Mutating a nanobody against a Terrabacteria ester cyclase

The target is an ester cyclase from the Terrabacteria group, possibly a single domain of it: MSTSTNEAIYRRLIEEGFNQGNLAVCDEIVAAGALEHQRGGGGDGTEGAKNTIKYLRSVFADFHITIDELVAVGDKVWARQRGGGTNIGSFAGQPPTGKTAFIDVIDIARFENGKMVEHWGVADQLGMMQALGLMRSPAART

The starting nanobody, numbered sequentially along the chain: QVQLVESGGGLVQAGGSLRLSCAASGSVSSDDTMGWYRQAPGKQRELVAAILPDGSIIYADSVKGRFTLSRDNAKNTVYLQMNSLKPEDTAVYYCNVNSLPDYWGQGTQVTVSS

The predicted pose of the binder on its target:
């Protein structure tokens, strides 16, 4: 049995960066020109990854991502995750709710020479809105 | 580096009061959210109260009207006044500074007997 180097590097980014708030790990793991395809994310490159971590941890205290399944195939890592925490900052322009919630996240990262060079992601944003009680009634608009 | 020291926990009868104190050593920015979380055995850690950088305070619904959070920025200290305590308030209470990285105290036990 072997674990790919890309899998280990991805797990480091999640644990040290996202789960511990160590932004310096992004300098080690994320290429300066990395392409970010997730809309509404922190943008491209190493700085984009840092911005994403800063944002998530500003919105959610006790922020945590749990990797439920992870596969390294070729130059990519594919992960099924849950992420969240306690809502103490503005989410979707709404005041903080104080509620704790976790949602499903799908993450895909491409690696070259031990660095992440491309990222795709989808998070269950509607699920988070529902869990935080931030759903708005459509009837209120009329 | 920041260290958080909680005090004021203990055993109290239902209806009683306790005051928790959390002193931060080291540099804590006034731009960081500080607060209290609690965890009962077998349960998720949950927010009790937090004070945001703009001075607004969030309370968990279960403690509104009974608990009061205050902050002394000059002393880097937050206080949690807990009144009208109930057995369901029994938990380990953790002080938190939500920064990068975040900081947590070791926790202080609060036990409310019926």
């Amino acid at each position: 049995m072997s674990t790919s180097t890309n899998e280990a590097i991805y797990r480091r980014l999640i644990e040290e960066g996202f789960n511990q708030g160590n932004l310096a790990v992004c300098d080690e793991i994320v290429a300066a020109g990395a392409l970010e395809h997730q809309r509404g994310g922190g943008g491209d490159g190493t700085e984009g990854a840092k911005n994403t971590i800063k944002y998530l941890r500003s919105v959610f205290a006790d922020f945590h991502i749990t990797i439920d399944e992870l596969v390294a195939v070729g130059d990519k890592v594919w992960a099924r995750q849950r992420g969240g925490g306690t809502n103490i900052g503005s989410f979707a322009g709404q005041p903080p709710t104080g509620k704790t919630a976790f949602i499903d996240v799908i993450d895909i990262a491409r690696f070259e020479n031990g660095k992440m060079v491309e990222h795709w992601g989808v998070a269950d944003q509607l699920g988070m809105m529902q869990a935080l009680g931030l759903m708005r009634s459509p009837a209120a608009r009329t | 580096q920041v260290q958080l020291v909680e005090s004021g926990g203990g055993l109290v009868q239902a209806g009683g009061s306790l005051r928790l104190s959390c002193a931060a050593s080291g540099s804590v920015s006034s731009d960081d959210t500080m607060g209290w979380y609690r965890q009962a055995p077998g349960k998720q850690r949950e927010l009790v109260a937090a004070i945001l950088p703009d001075g607004s305070i969030i309370y968990a619904d279960s403690v509104k009207g009974r608990f009061t959070l205050s902050r002394d920025n000059a002393k880097n200290t937050v206080y949690l006044q807990m009144n009208s305590l109930k057995p369901e308030d029994t938990a380990v209470y953790y002080c938190n500074v939500n920064s990068l990285p975040d900081y947590w105290g070791q926790g202080t036990q609060v036990t409310v007997s019926s």

Every structure and binding outcome here is a computational prediction rather than a measurement.

The first candidate is P101F, and the predicted verdict is strongly destabilizing for binding. The binder's P101, in CDR3, only grazes target Q20 and G21, yet with phenylalanine there the complex has no reliable model. Proline restricts the backbone, so its job may be to shape the loop.

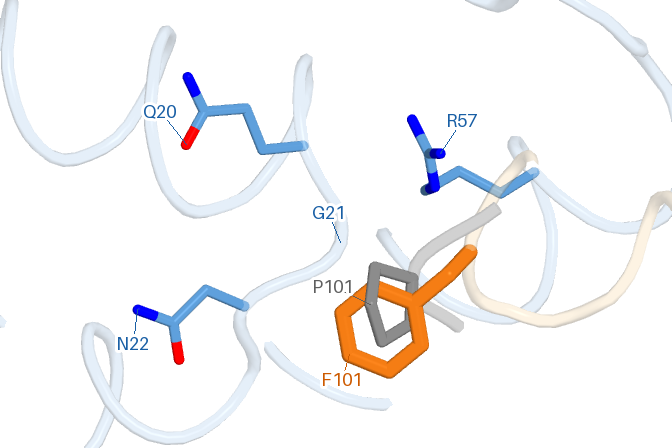
P101F near target Q20, G21 and R57, with the old side chain gray, the new one orange and target residues blue. Dashes in these pictures mark polar contacts in a single prediction; a bond that most other predictions lack is treated as absent in the text.

D102T leaves the binder's modelled hold on the target looser. D102, also in CDR3, forms a salt bridge with R57 on a target helix. Threonine still hydrogen-bonds to R57 and adds a backbone-to-backbone bond with target Q20, while some packing shifts elsewhere. Those neutral bonds apparently don't make up for the charge pair.

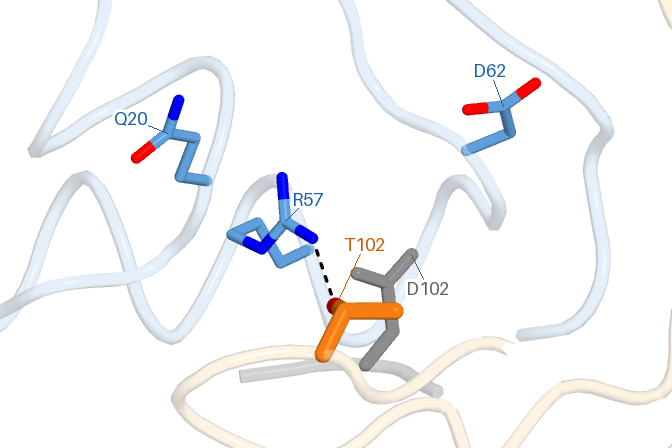
D102T with target Q20, R57 and D62.

Versus the working design, still the starting sequence, L52F + P101A is predicted to be a much weaker binder. L52, in CDR2, only brushes target I88 and P96, and the double mutant can't be placed with confidence. The effects can't be separated, though this is another setback involving loss of the proline.

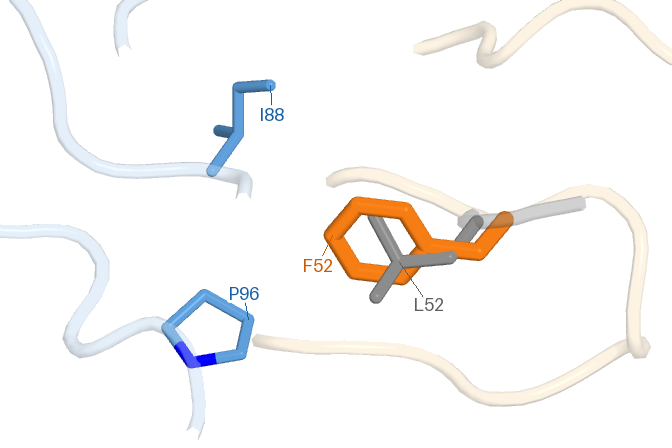
L52F laid onto the earlier design's pose, beside target I88 and P96.

N98H comes out as strongly destabilizing in the prediction. The binder's N98, in CDR3, hydrogen-bonds to the backbone of target R57 and rests against A61. Histidine does both too, so the local contacts don't explain the drop. Farther off, framework Y37 and L47 lose contact with target T86 and G98 respectively, so the larger ring may change how the binder sits.

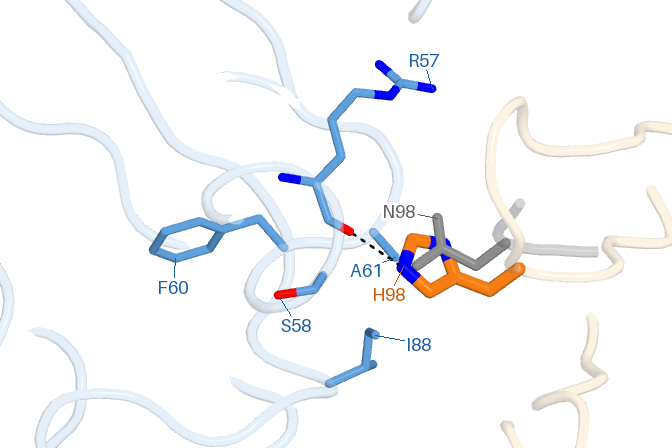
N98H with target R57, F60 and A61.

L100F makes the predicted grip far looser. L100, in CDR3, lies against target G21, K54 and R57, where leucine can cover the hydrocarbon stems of the long, charged side chains. Phenylalanine yields no trustworthy pose, perhaps because a rigid ring fits that surface poorly.

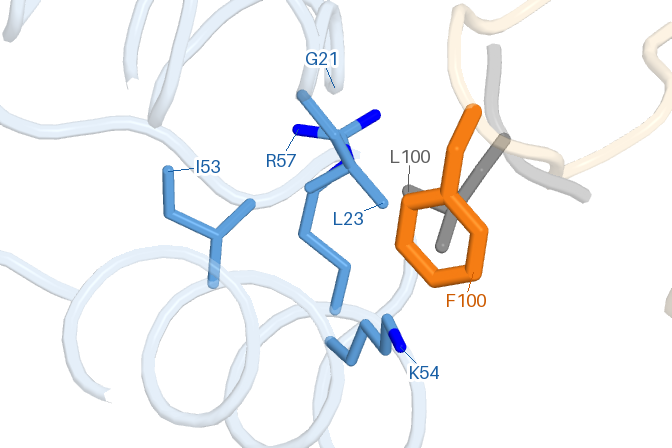
L100F with target G21, L23, K54 and R57.

Against the working design, I58N is probably a much weaker binder. The binder's I58, in CDR2, sits on the target loop residues I88 and P96, and with asparagine the docking becomes uncertain. That patch is nonpolar, so an amide likely gives up hydrophobic contact and gets little in return.

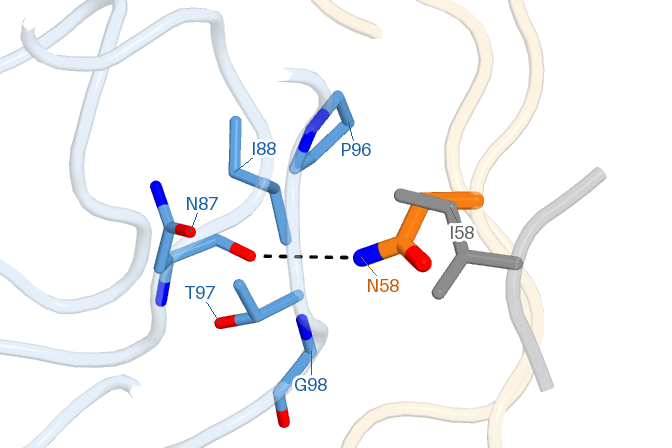
I58N with target I88, P96 and G98.

For I58L, the computed verdict is stabilizing. Leucine contacts the same target residues, I88 and P96, so the pattern of contacts doesn't account for the gain. It is about as large and hydrophobic as isoleucine but branches farther from the backbone, which may suit the patch better. I58L goes into the working design.

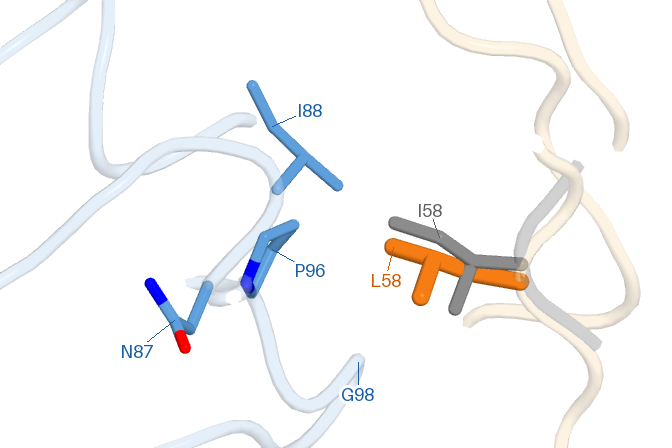
I58L with target I88, P96 and G98.

L52I + D102T leaves the modelled hold much looser than the new working design's. Isoleucine keeps the contact L52 now makes with target I88. Threonine again trades the R57 salt bridge for contacts with target Q20, and the binder's Y37 and L47 come away from target T86 and G98. D102T hurt alone, making it a suspect, but the share due to L52I is unknown.

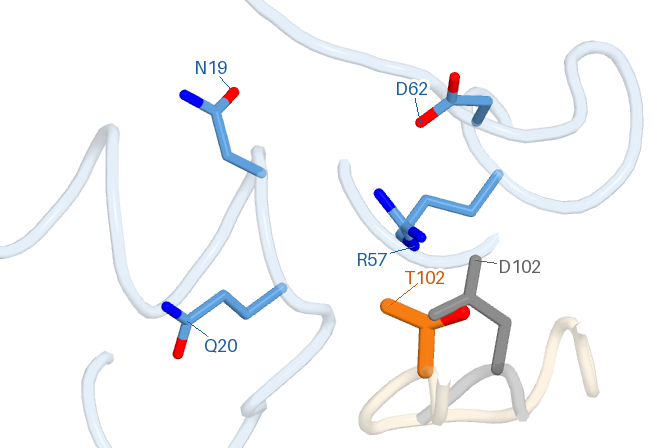
D102T with target Q20, R57 and D62.

Compared with the working design, N98Y + P101K is expected to bind far more weakly. No dependable pose emerges. Tyrosine replaces the small amide bonded to the target's R57 backbone, and lysine replaces the proline near target Q20. Both positions have already proved sensitive, so either mutation could be responsible.

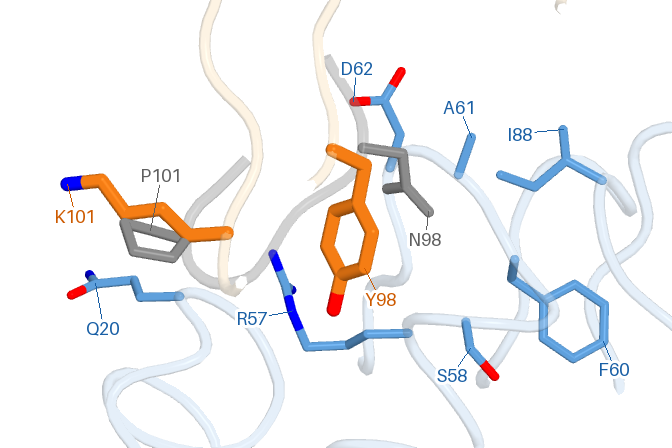
N98Y + P101K with target Q20, R57 and A61.

T33A + L52I is predicted to stabilize binding. Binder position 33, in CDR1, only skims target I88 before and after. Position 52 moves its contact from target I88 to P96, and framework L47 loses its contact with target T86. A smaller neighbor might let CDR2 settle more comfortably, but neither mutation is tested alone here, so the credit goes to the pair. Both join I58L in the working design.

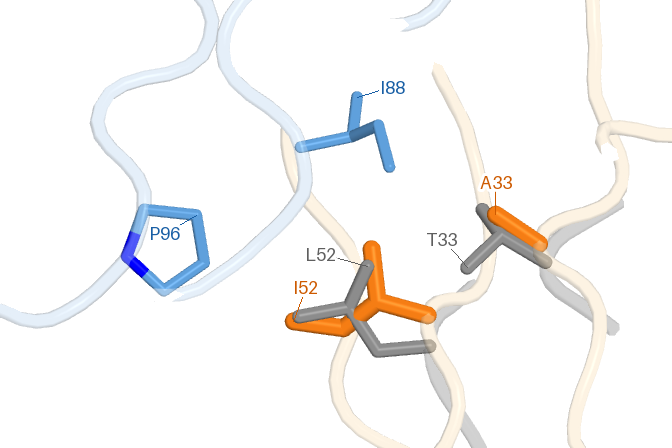
T33A + L52I with target I88 and P96.

I52F + L100T loosens the predicted hold. Phenylalanine reaches both target I88 and P96, but the binder's L58 loses I88. In the working design L100 covers target G21, L23, K54 and R57, whereas threonine keeps only G21 and L23. Either competition within CDR2 or the shorter reach in CDR3 could explain the loss.

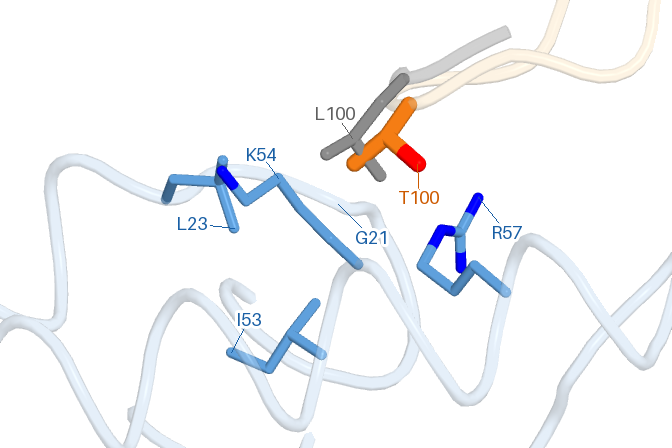
L100T with target G21, L23, K54 and R57.

Versus the working design, D102A is probably the weaker binder. Alanine removes the salt bridge and makes only glancing contact with target Q20 and R57, although the binder's L47 regains target T86. Together with D102T, this suggests that the negative charge facing R57 is worth keeping.

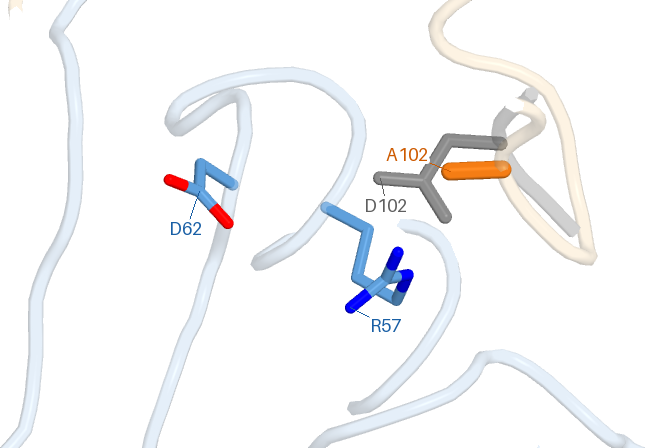
D102A with target R57 and D62.

With N98E + D102E, the prediction is a large destabilization. The model can't settle on a pose. Glutamate at binder position 102 keeps the charge but lengthens the side chain. At 98 it lacks the amide that can donate a hydrogen bond to the target's R57 backbone, and it brings an acid near target D62. Either could be costly.

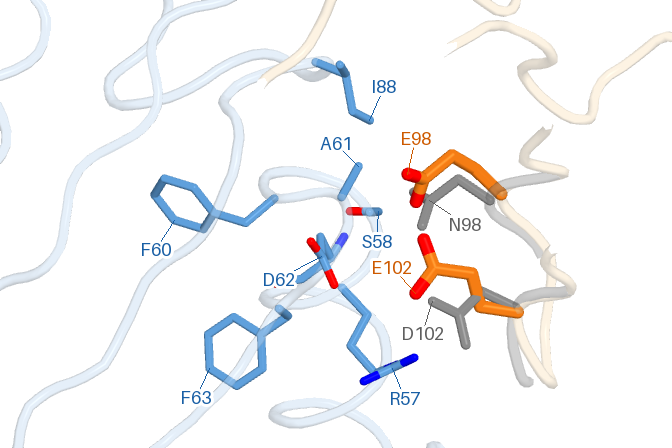
N98E + D102E laid onto the earlier design's pose, with target R57, A61 and D62.

N98T leaves the computed hold far looser. Threonine still touches target A61 but no longer bonds to the R57 backbone, plausibly because it is too short. Since histidine kept that bond and also fared badly, the site seems to need both the bond and asparagine's shape.

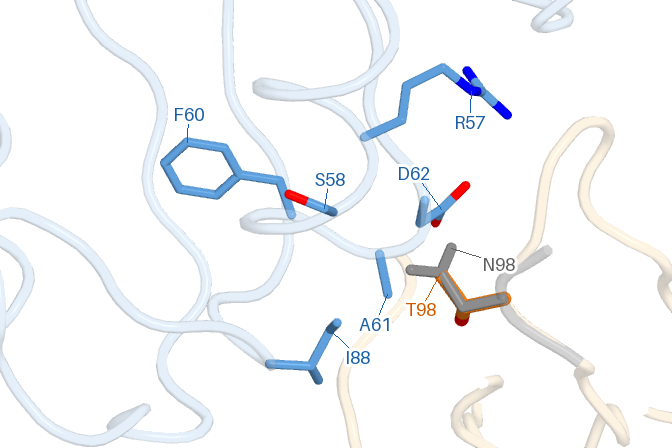
N98T with target R57, F60 and A61.

Next to the working design, L58F + L100T is predicted to be a much weaker binder. Phenylalanine leaves target I88 and lies along P96, T97 and G98, while the binder's I52 switches from P96 to I88 and the framework contacts rearrange. Threonine again loses target K54 and R57. With both patches disturbed, neither mutation can take all the blame.

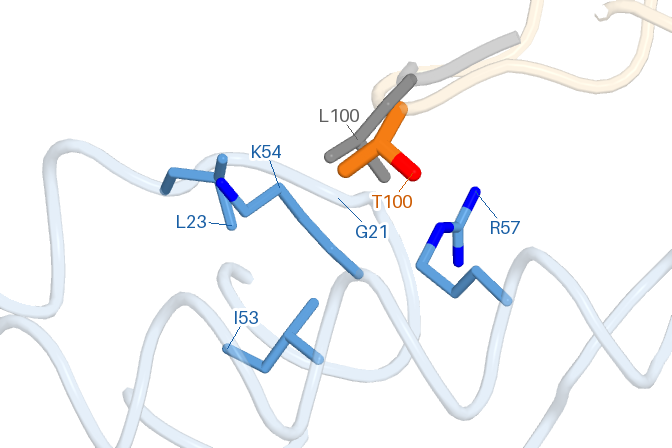
L100T with target G21, L23, K54 and R57.

The predicted verdict on N98R is strongly destabilizing. Asparagine's bond to the target's R57 backbone and its contact with A61 give way to a complex with no convincing pose. Arginine is long and would put a positive charge near target R57. Like the other replacements, it seems a poor match for a site that suits a compact amide.

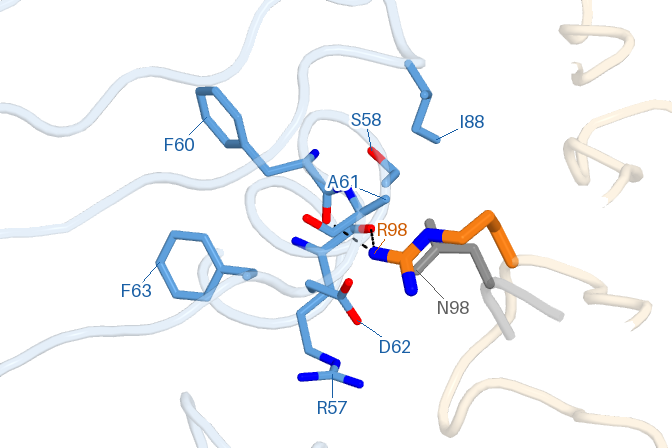
N98R with target R57, A61 and D62.

L58Y makes the expected hold much looser. Leucine's contact with target I88 and P96 can't be compared directly, because the tyrosine variant has no reliable placement. Considering asparagine and phenylalanine too, the likely preference here is for a medium-sized aliphatic side chain.

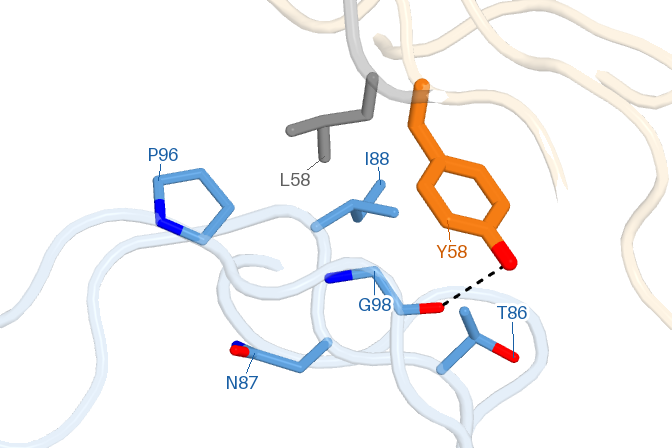
L58Y with target I88, P96 and G98.

Versus the working design, I52L + L100D is probably the weaker binder. Leucine at 52 still contacts target P96. Aspartate keeps target G21 and forms a salt bridge with R57, but loses L23 and K54. The binder's S99 also gains a backbone hydrogen bond to R57, and L58 picks up target T97 and G98. The new contacts may not repay the lost hydrophobic cover, though the reversion at 52 could also contribute.

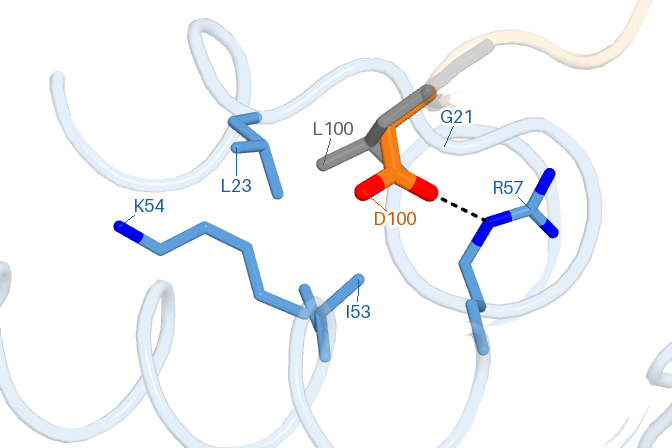
L100D with target G21, L23, K54 and R57.

The best design overall is T33A + L52I + I58L, which has a confidently modelled interface and is predicted to bind far better than the start: QVQLVESGGGLVQAGGSLRLSCAASGSVSSDDAMGWYRQAPGKQRELVAAIIPDGSILYADSVKGRFTLSRDNAKNTVYLQMNSLKPEDTAVYYCNVNSLPDYWGQGTQVTVSS

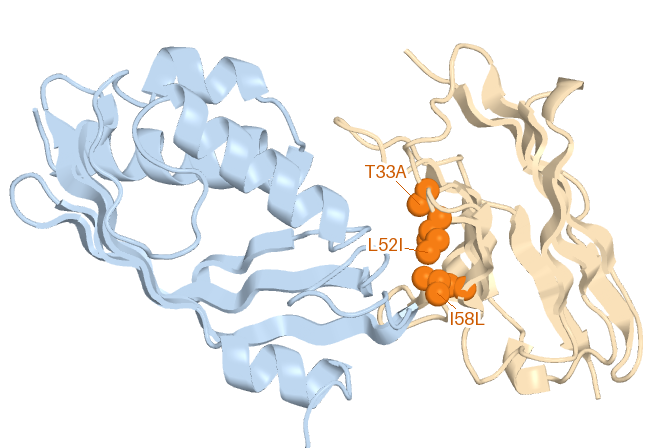
The final complex, with the target pale blue, the binder pale orange and the side chains that differ from the start as orange spheres.

For this target, the predictions favor a CDR3 that engages R57 in complementary ways. Binder position 98 wants asparagine, bonding to the R57 backbone and resting on A61. Position 100 wants leucine, spread over target G21, L23, K54 and R57, and position 102 wants aspartate for the salt bridge. P101 is best kept despite its minimal contact, presumably for loop shape.

At the target's I88 and P96 patch, the predictions favor aliphatic side chains: leucine at binder position 58, and isoleucine at 52 paired with alanine at 33. The framework supplies the rest, though none of it was mutated: R45 pairs with target D62, W104 lies against that same residue, Y37 covers A61 and T86, L47 meets G98, and Q44 meets F102.

The models argue against neutralizing binder position 102, replacing N98, or putting a polar residue at 58 or 100. They also discourage added aromatic bulk, since every candidate introducing an aromatic ring at 52, 58, 98, 100 or 101 loses predicted binding, alone or in combination.